Interviewer: The target is phosphoribosylglycinamide formyltransferase from Myxococcota: MSDDLLGRVRAIIEALPETSEKLSHGSPTWWGGKRTFATFHSGSYDEGRPGVWIKLPEGAQEDLIATDPDRFYRPKYLGHKGWVGVRLVPRANWAEVESLLVEGYTTVAPKRALDQLK

The starting nanobody is: QVQLVESGGGVVQPGRSLRLSCAASGFKFIFLQTGWYRQAPGKQRELVARIAGIFLETNYADSVKGRFTISRDNSKNTMYLQMNSLKPEDTAVYYCAAKHLGGAPKDYDYWGQGTQVTVSS

Co-folded model of the target and the binder:
Amino acid sequence: MSDDLLGRVRAIIEALPETSEKLSHGSPTWWGGKRTFATFHSGSYDEGRPGVWIKLPEGAQEDLIATDPDRFYRPKYLGHKGWVGVRLVPRANWAEVESLLVEGYTTVAPKRALDQLK
Amino acid sequence: QVQLVESGGGVVQPGRSLRLSCAASGFKFIFLQTGWYRQAPGKQRELVARIAGIFLETNYADSVKGRFTISRDNSKNTMYLQMNSLKPEDTAVYYCAAKHLGGAPKDYDYWGQGTQVTVSS
């Protein structure tokens, strides 16, 4: 199966207003307006397992990890800022990934972008 | 404010079909988790079907699998429930419901007023 994990993450984010993508330290990274909220990693920081790191509101990282430590983890570098790592293998829950990506986006996006969701 | 308006209910004989619609305003469906619930007299409201996300992933209650089909037209901000092979047990008020994708796990945030479906001979 040619499961393009990066392509699926990208498709979700591209549906959101005023997002942009740029490589940051070699990893695809997304902004909502002027602030980052997501970055994709092919596995170098998680024993070869691809994942997406998402900026979430205070407390969410701990709650998600407590709920399912097989799927959620504290990412290197950004974990102290409340970002959560979401493993996309062996099988991602894409409805959940989409919900988390939208939540991360709403944490950082300017009001004019949020108004476009209406 | 998100508003949801159901339509398409009515009285039909067993074995016939109905198509319900739910039109939304105030928020785009592409950014919502949405679904249909129903409540028969004297019973608790129950999930019928849900559809969510840009990939339009669907879930159905076991009692309607193979007979009902949920769909969504994001360009018209409208969700549909095609109800085939209707049975008297399907008699209920049908509700459209929606929840924001970016929110905490919760019950649905928004509900329509409901549309009556009555299946009787």

Designer: Every structure and binding effect here comes from computation rather than measurement.

Interviewer: Numbering each chain sequentially, what's the verdict on the binder's Phe27Met/Gly53Ile, in CDR1 and CDR2?

Designer: The starting design, our reference, has no reliable placement, so neither original residue has known contacts. The verdict is unfavourable, with weaker predicted binding, and the pose stays uncertain.

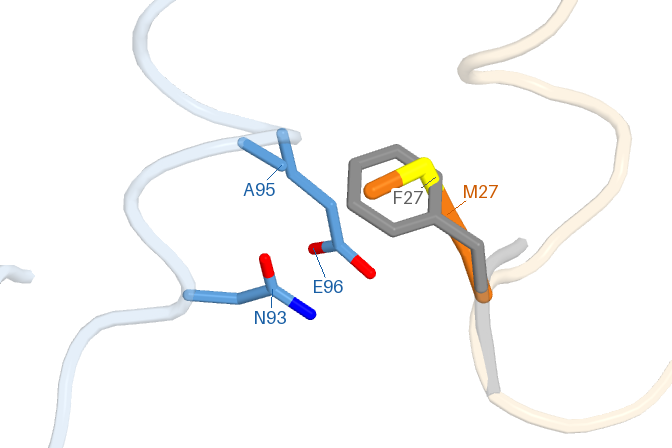
Phe27Met near target Asn93, Ala95 and Glu96, with the old binder overlaid on the new pose, the old side chain gray, the new orange and target residues blue. Dashes in these pictures mark polar contacts in a single prediction; some don't hold up in repeat predictions, and the text doesn't count them.

Interviewer: Would Phe55Trp, in CDR2, make the binder better?

Designer: Probably not; it looks worse in the prediction. The aromatic side chain grows, but without a settled pose I can't say what it meets.

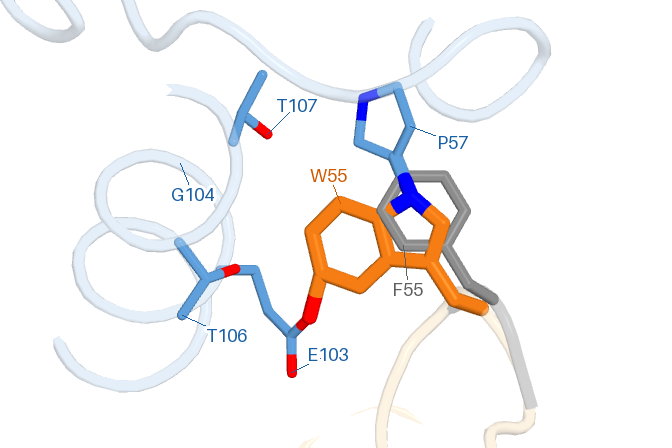
Phe55Trp, old binder overlaid on the new pose, with target Pro57, Glu103, Gly104, Thr106 and Thr107.

Interviewer: Does Glu57Asp, also in CDR2, favour binding or disfavour it?

Designer: Neither, the prediction suggests. The side chain shortens and keeps its charge, and the binder remains unplaced. We keep the reference.

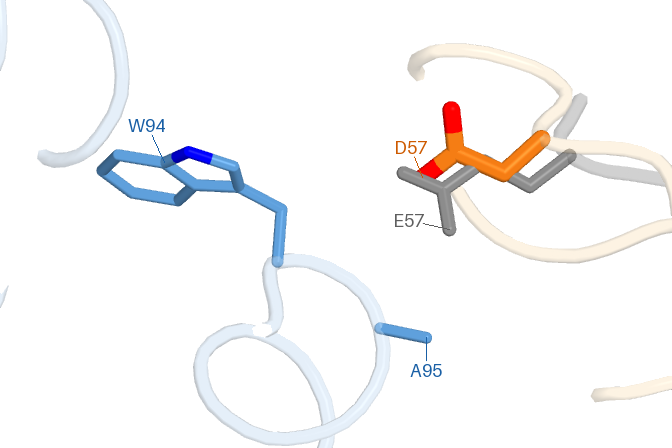
Glu57Asp with target Trp94 and Ala95.

Interviewer: What's the verdict on Phe27Met alone?

Designer: Unfavourable, with weaker computed binding. Trading the ring for a flexible chain costs something even with Gly53 intact, though no dependable contacts explain why.

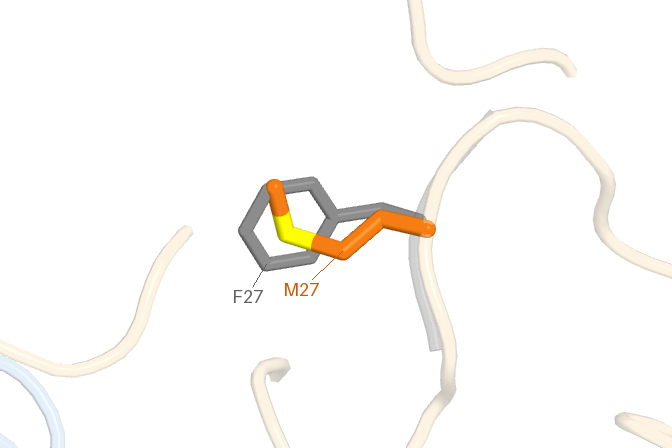
Phe27Met, old binder overlaid on the new pose, with no target residue close enough to draw.

Interviewer: Would Lys28Met, in CDR1, improve the binder?

Designer: Probably not; it's predicted to be worse. A positive charge goes, but the placement is too doubtful to identify any lost partner.

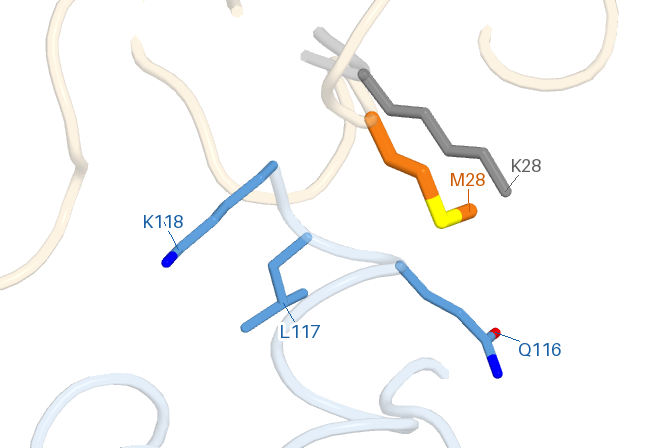
Lys28Met with target Gln116, Leu117 and Lys118.

Interviewer: Does Ile54Val/Gly102Val, in CDR2 and CDR3, favour binding or disfavour it?

Designer: Disfavours it, as modelled. The pose is still unresolved, and I can't separate trimming the isoleucine from replacing the flexible glycine.

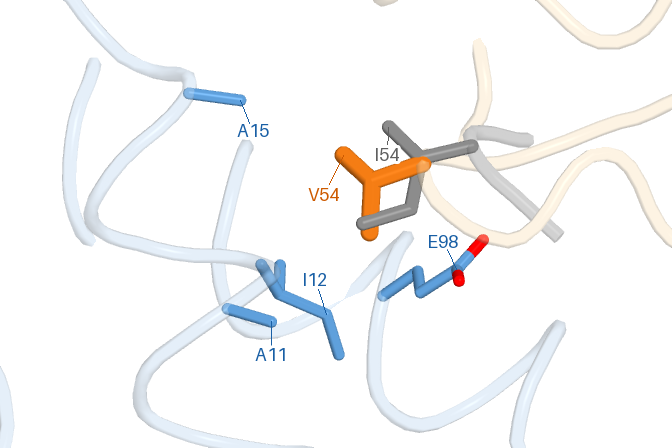
Ile54Val with target Ala11, Ile12, Ala15 and Glu98.

Interviewer: What's the verdict on Gly53Glu/Leu101Ile, in those same loops?

Designer: Unfavourable: predicted binding weakens. One change adds charge and the other moves a branch nearer the backbone, but no trustworthy pose tells us which matters.

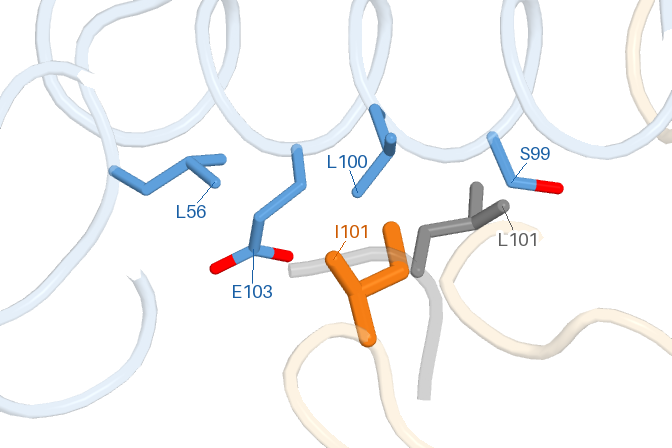
Leu101Ile, old binder overlaid on the new pose, with target Leu56, Ser99, Leu100 and Glu103.

Interviewer: Phe55 still has no established partners. Would Phe55Leu make the binder better?

Designer: Probably, yes, and by a large predicted margin. The binder now has a credible pose. Its Leu55 nestles against the target's helical residues Arg8, Ile12 and Trp94, while its backbone hydrogen-bonds to target Glu98. Since tryptophan does worse than phenylalanine, I infer that this patch suits a smaller hydrophobic side chain. This becomes the reference.

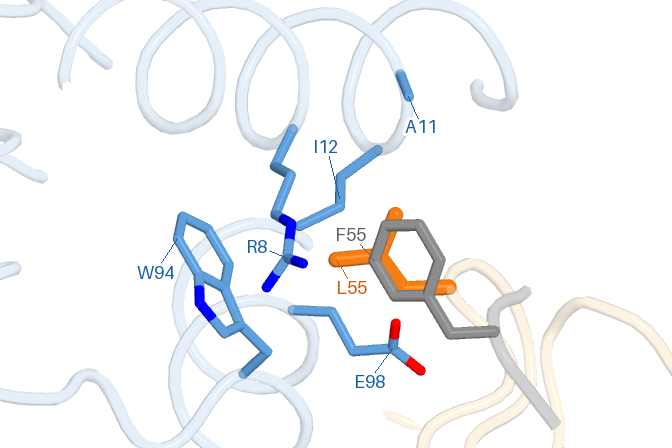
Phe55Leu with target Arg8, Ala11, Ile12, Trp94 and Glu98.

Interviewer: Gln33 in CDR1 has no consistent target contact. Does Gln33Arg favour binding or disfavour it?

Designer: Disfavours it, by the prediction. Arginine finds no lasting partner either, and binder Leu101 loses its packing against target Ser99. The longer, charged side chain may unsettle its neighbours.

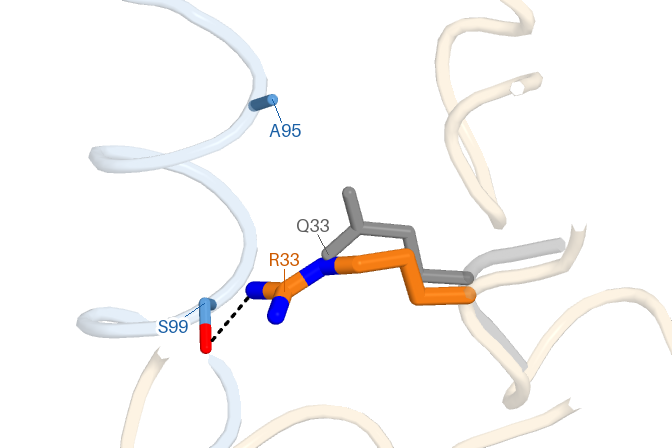
Gln33Arg with target Ala95 and Ser99.

Interviewer: The backbone of binder Gly102 hydrogen-bonds to target Ser99. What's the verdict on Gly102Arg?

Designer: Unfavourable, with far weaker predicted binding. Arginine rests against target Glu103, but the backbone bond disappears, and binder Phe31 loses contact with target Ala15. Glycine's small size and flexibility may let this loop approach the helix.

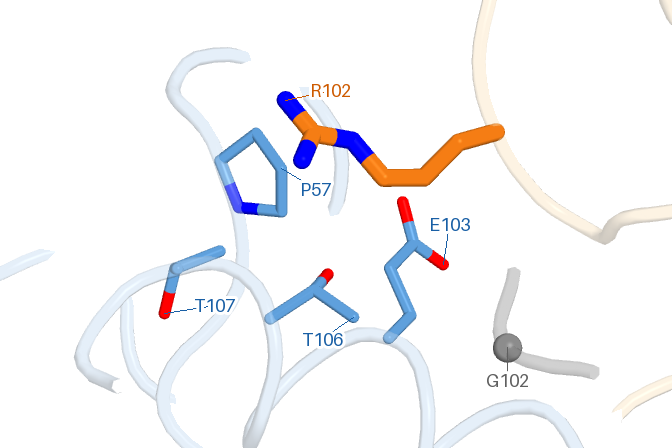
Gly102Arg, old binder overlaid on the new pose, with target Pro57, Glu103, Thr106 and Thr107.

Interviewer: His100 in CDR3 doesn't consistently touch the target. Would His100Arg make the binder better?

Designer: Probably, yes; predicted binding improves, and this becomes the reference. Arg100 has no stable target partner either, yet hydrogen bonds appear from binder Gln33 to target Glu98 and from binder Lys99 to target Ser99. The benefit seems indirect, perhaps through loop shape.

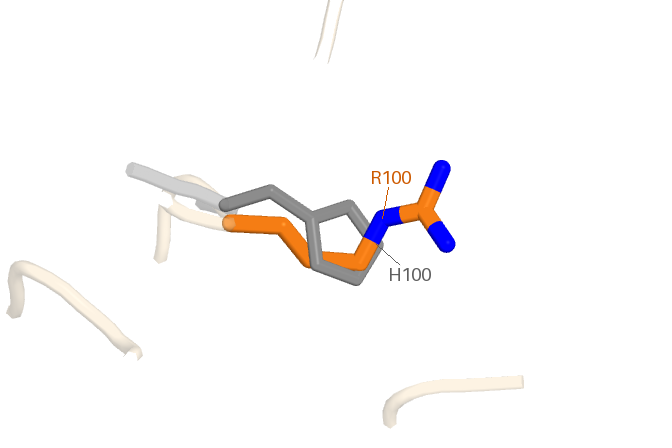
His100Arg, with no target residue close enough to draw.

Interviewer: Leu32 in CDR1 also lacks a regular target partner. Does Leu32Arg favour binding or disfavour it?

Designer: Strongly disfavours it, as computed. Arginine only grazes target Leu117. Binder Leu101 gains contact with that leucine, but binder Phe27 loses target Leu117 and Lys118, and binder Lys28 stops packing against target Gln116. Leu32 may hold CDR1 in shape against the target's C-terminal end.

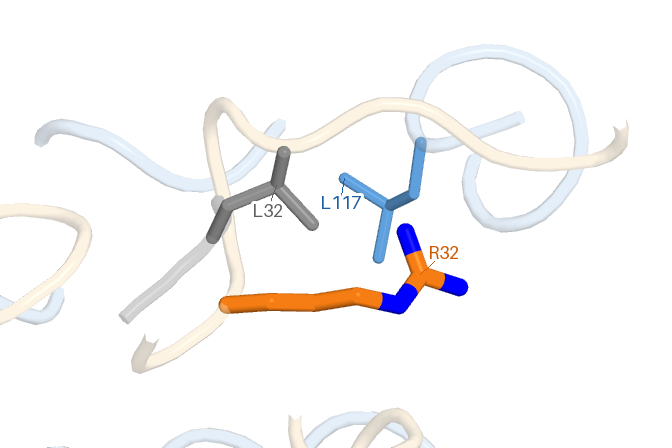
Leu32Arg with target Leu117.

Interviewer: Binder Gln33 now hydrogen-bonds to the target's Glu98 and Ala95 backbone, while Ala104 in CDR3 has no persistent contact. What's the verdict on Gln33Arg/Ala104Val?

Designer: Very unfavourable, with much weaker modelled binding. Arg33 keeps neither bond, and Val104 merely brushes target Leu64. Binder Gly102 regains its backbone bond to target Ser99, but binder Lys99 loses its bond there, and binder Lys28 loses its packing against target Gln116. I suspect the arginine, given its earlier result, though this round doesn't isolate it.

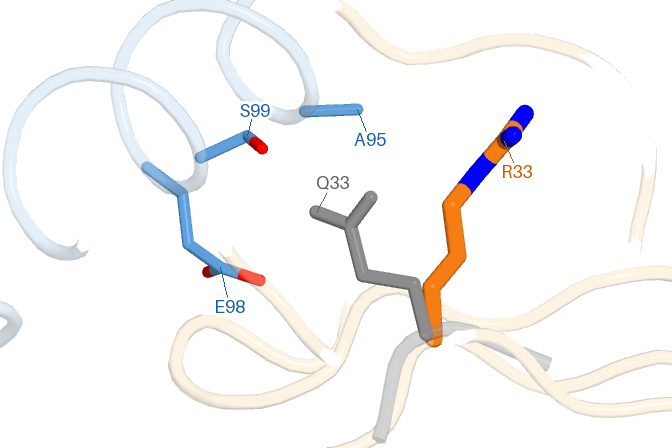
Gln33Arg with target Ala95, Glu98 and Ser99.

Interviewer: Phe31 in CDR1 lies against target Ala15, Leu16 and Leu117. Would Phe31Leu improve the binder?

Designer: Probably not; the prediction looks far worse. Leucine reaches only Leu117, and binder Lys28 loses its packing against target Gln116 and Lys118, along with its bond to the Gln116 backbone. The broad ring seems to bridge two stretches of the target that leucine can't span.

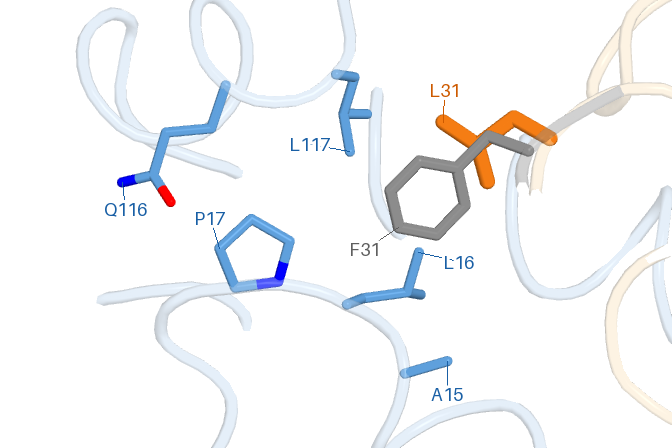
Phe31Leu with target Ala15, Leu16, Pro17, Gln116 and Leu117.

Interviewer: Back to binder Ala104, with no firm target contact. Does Ala104Val alone favour binding or disfavour it?

Designer: Neither, it seems from the prediction, so the reference stays. Valine makes no lasting contact either. That points further toward Gln33Arg as the trouble when the two are paired.

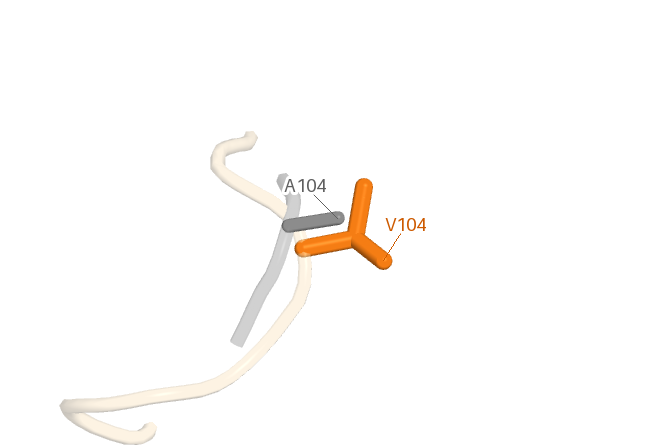
Ala104Val, with no target residue close enough to draw.

Interviewer: In CDR2, Ala52 sits against target Ala95, and Glu57 against target Trp94. What's the verdict on Ala52Ser/Glu57Asp?

Designer: Favourable: predicted binding improves, and both changes enter the reference. Both contacts persist, and Ser52 adds a hydrogen bond to target Glu98. A small hydroxyl meeting a carboxylate is a plausible reason. Still, Glu57Asp alone looks neutral only in a design with an uncertain pose, so the credit stays with the pair.

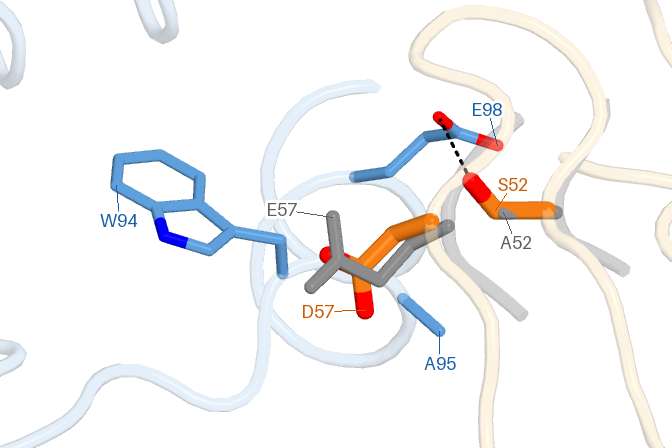
Ala52Ser/Glu57Asp with target Trp94, Ala95 and Glu98.

Interviewer: Which design comes out best overall?

Designer: The one carrying Ala52Ser/Phe55Leu/Glu57Asp/His100Arg, predicted to bind far better than the start, with a confidently modelled interface: QVQLVESGGGVVQPGRSLRLSCAASGFKFIFLQTGWYRQAPGKQRELVARISGILLDTNYADSVKGRFTISRDNSKNTMYLQMNSLKPEDTAVYYCAAKRLGGAPKDYDYWGQGTQVTVSS

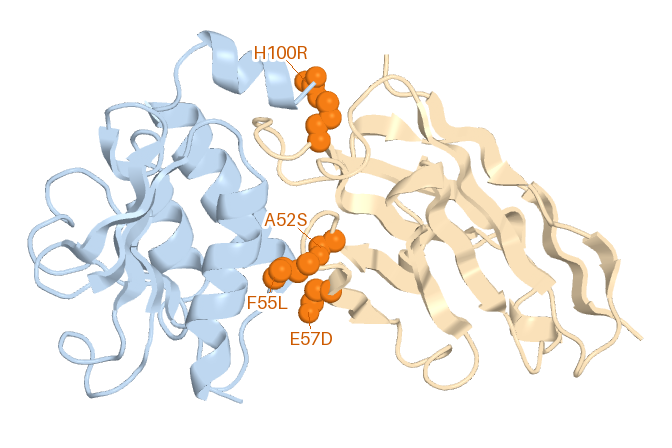
The whole final complex, target pale blue and binder pale orange, with side chains that differ from the start as orange spheres.

Interviewer: What does this target want from a binder?

Designer: The predictions favour hydrogen bonds around target Glu98, flanked by hydrophobic packing. The binder supplies those bonds through neutral polar side chains, Gln33 and Ser52, and the backbone of Gly53, Ile54 and Leu55. Position 55 does best with leucine, which joins Ile54 against target Ile12, while binder Asp57 leans on target Trp94.

In CDR1, they favour aromatic Phe31 spanning target Ala15, Leu16 and Leu117, with binder Phe27 and Lys28 holding the target's C-terminal end. In CDR3, Lys99 bonds to target Ser99, Leu101 covers the same helix, and Arg100 appears to help indirectly.

On the binder, they argue against aromatic bulk at 55, leucine at 31, methionine at 27 or 28, and arginine at 32, 33 or 102. Even a residue with no target contact, such as binder Leu32, can be costly to replace.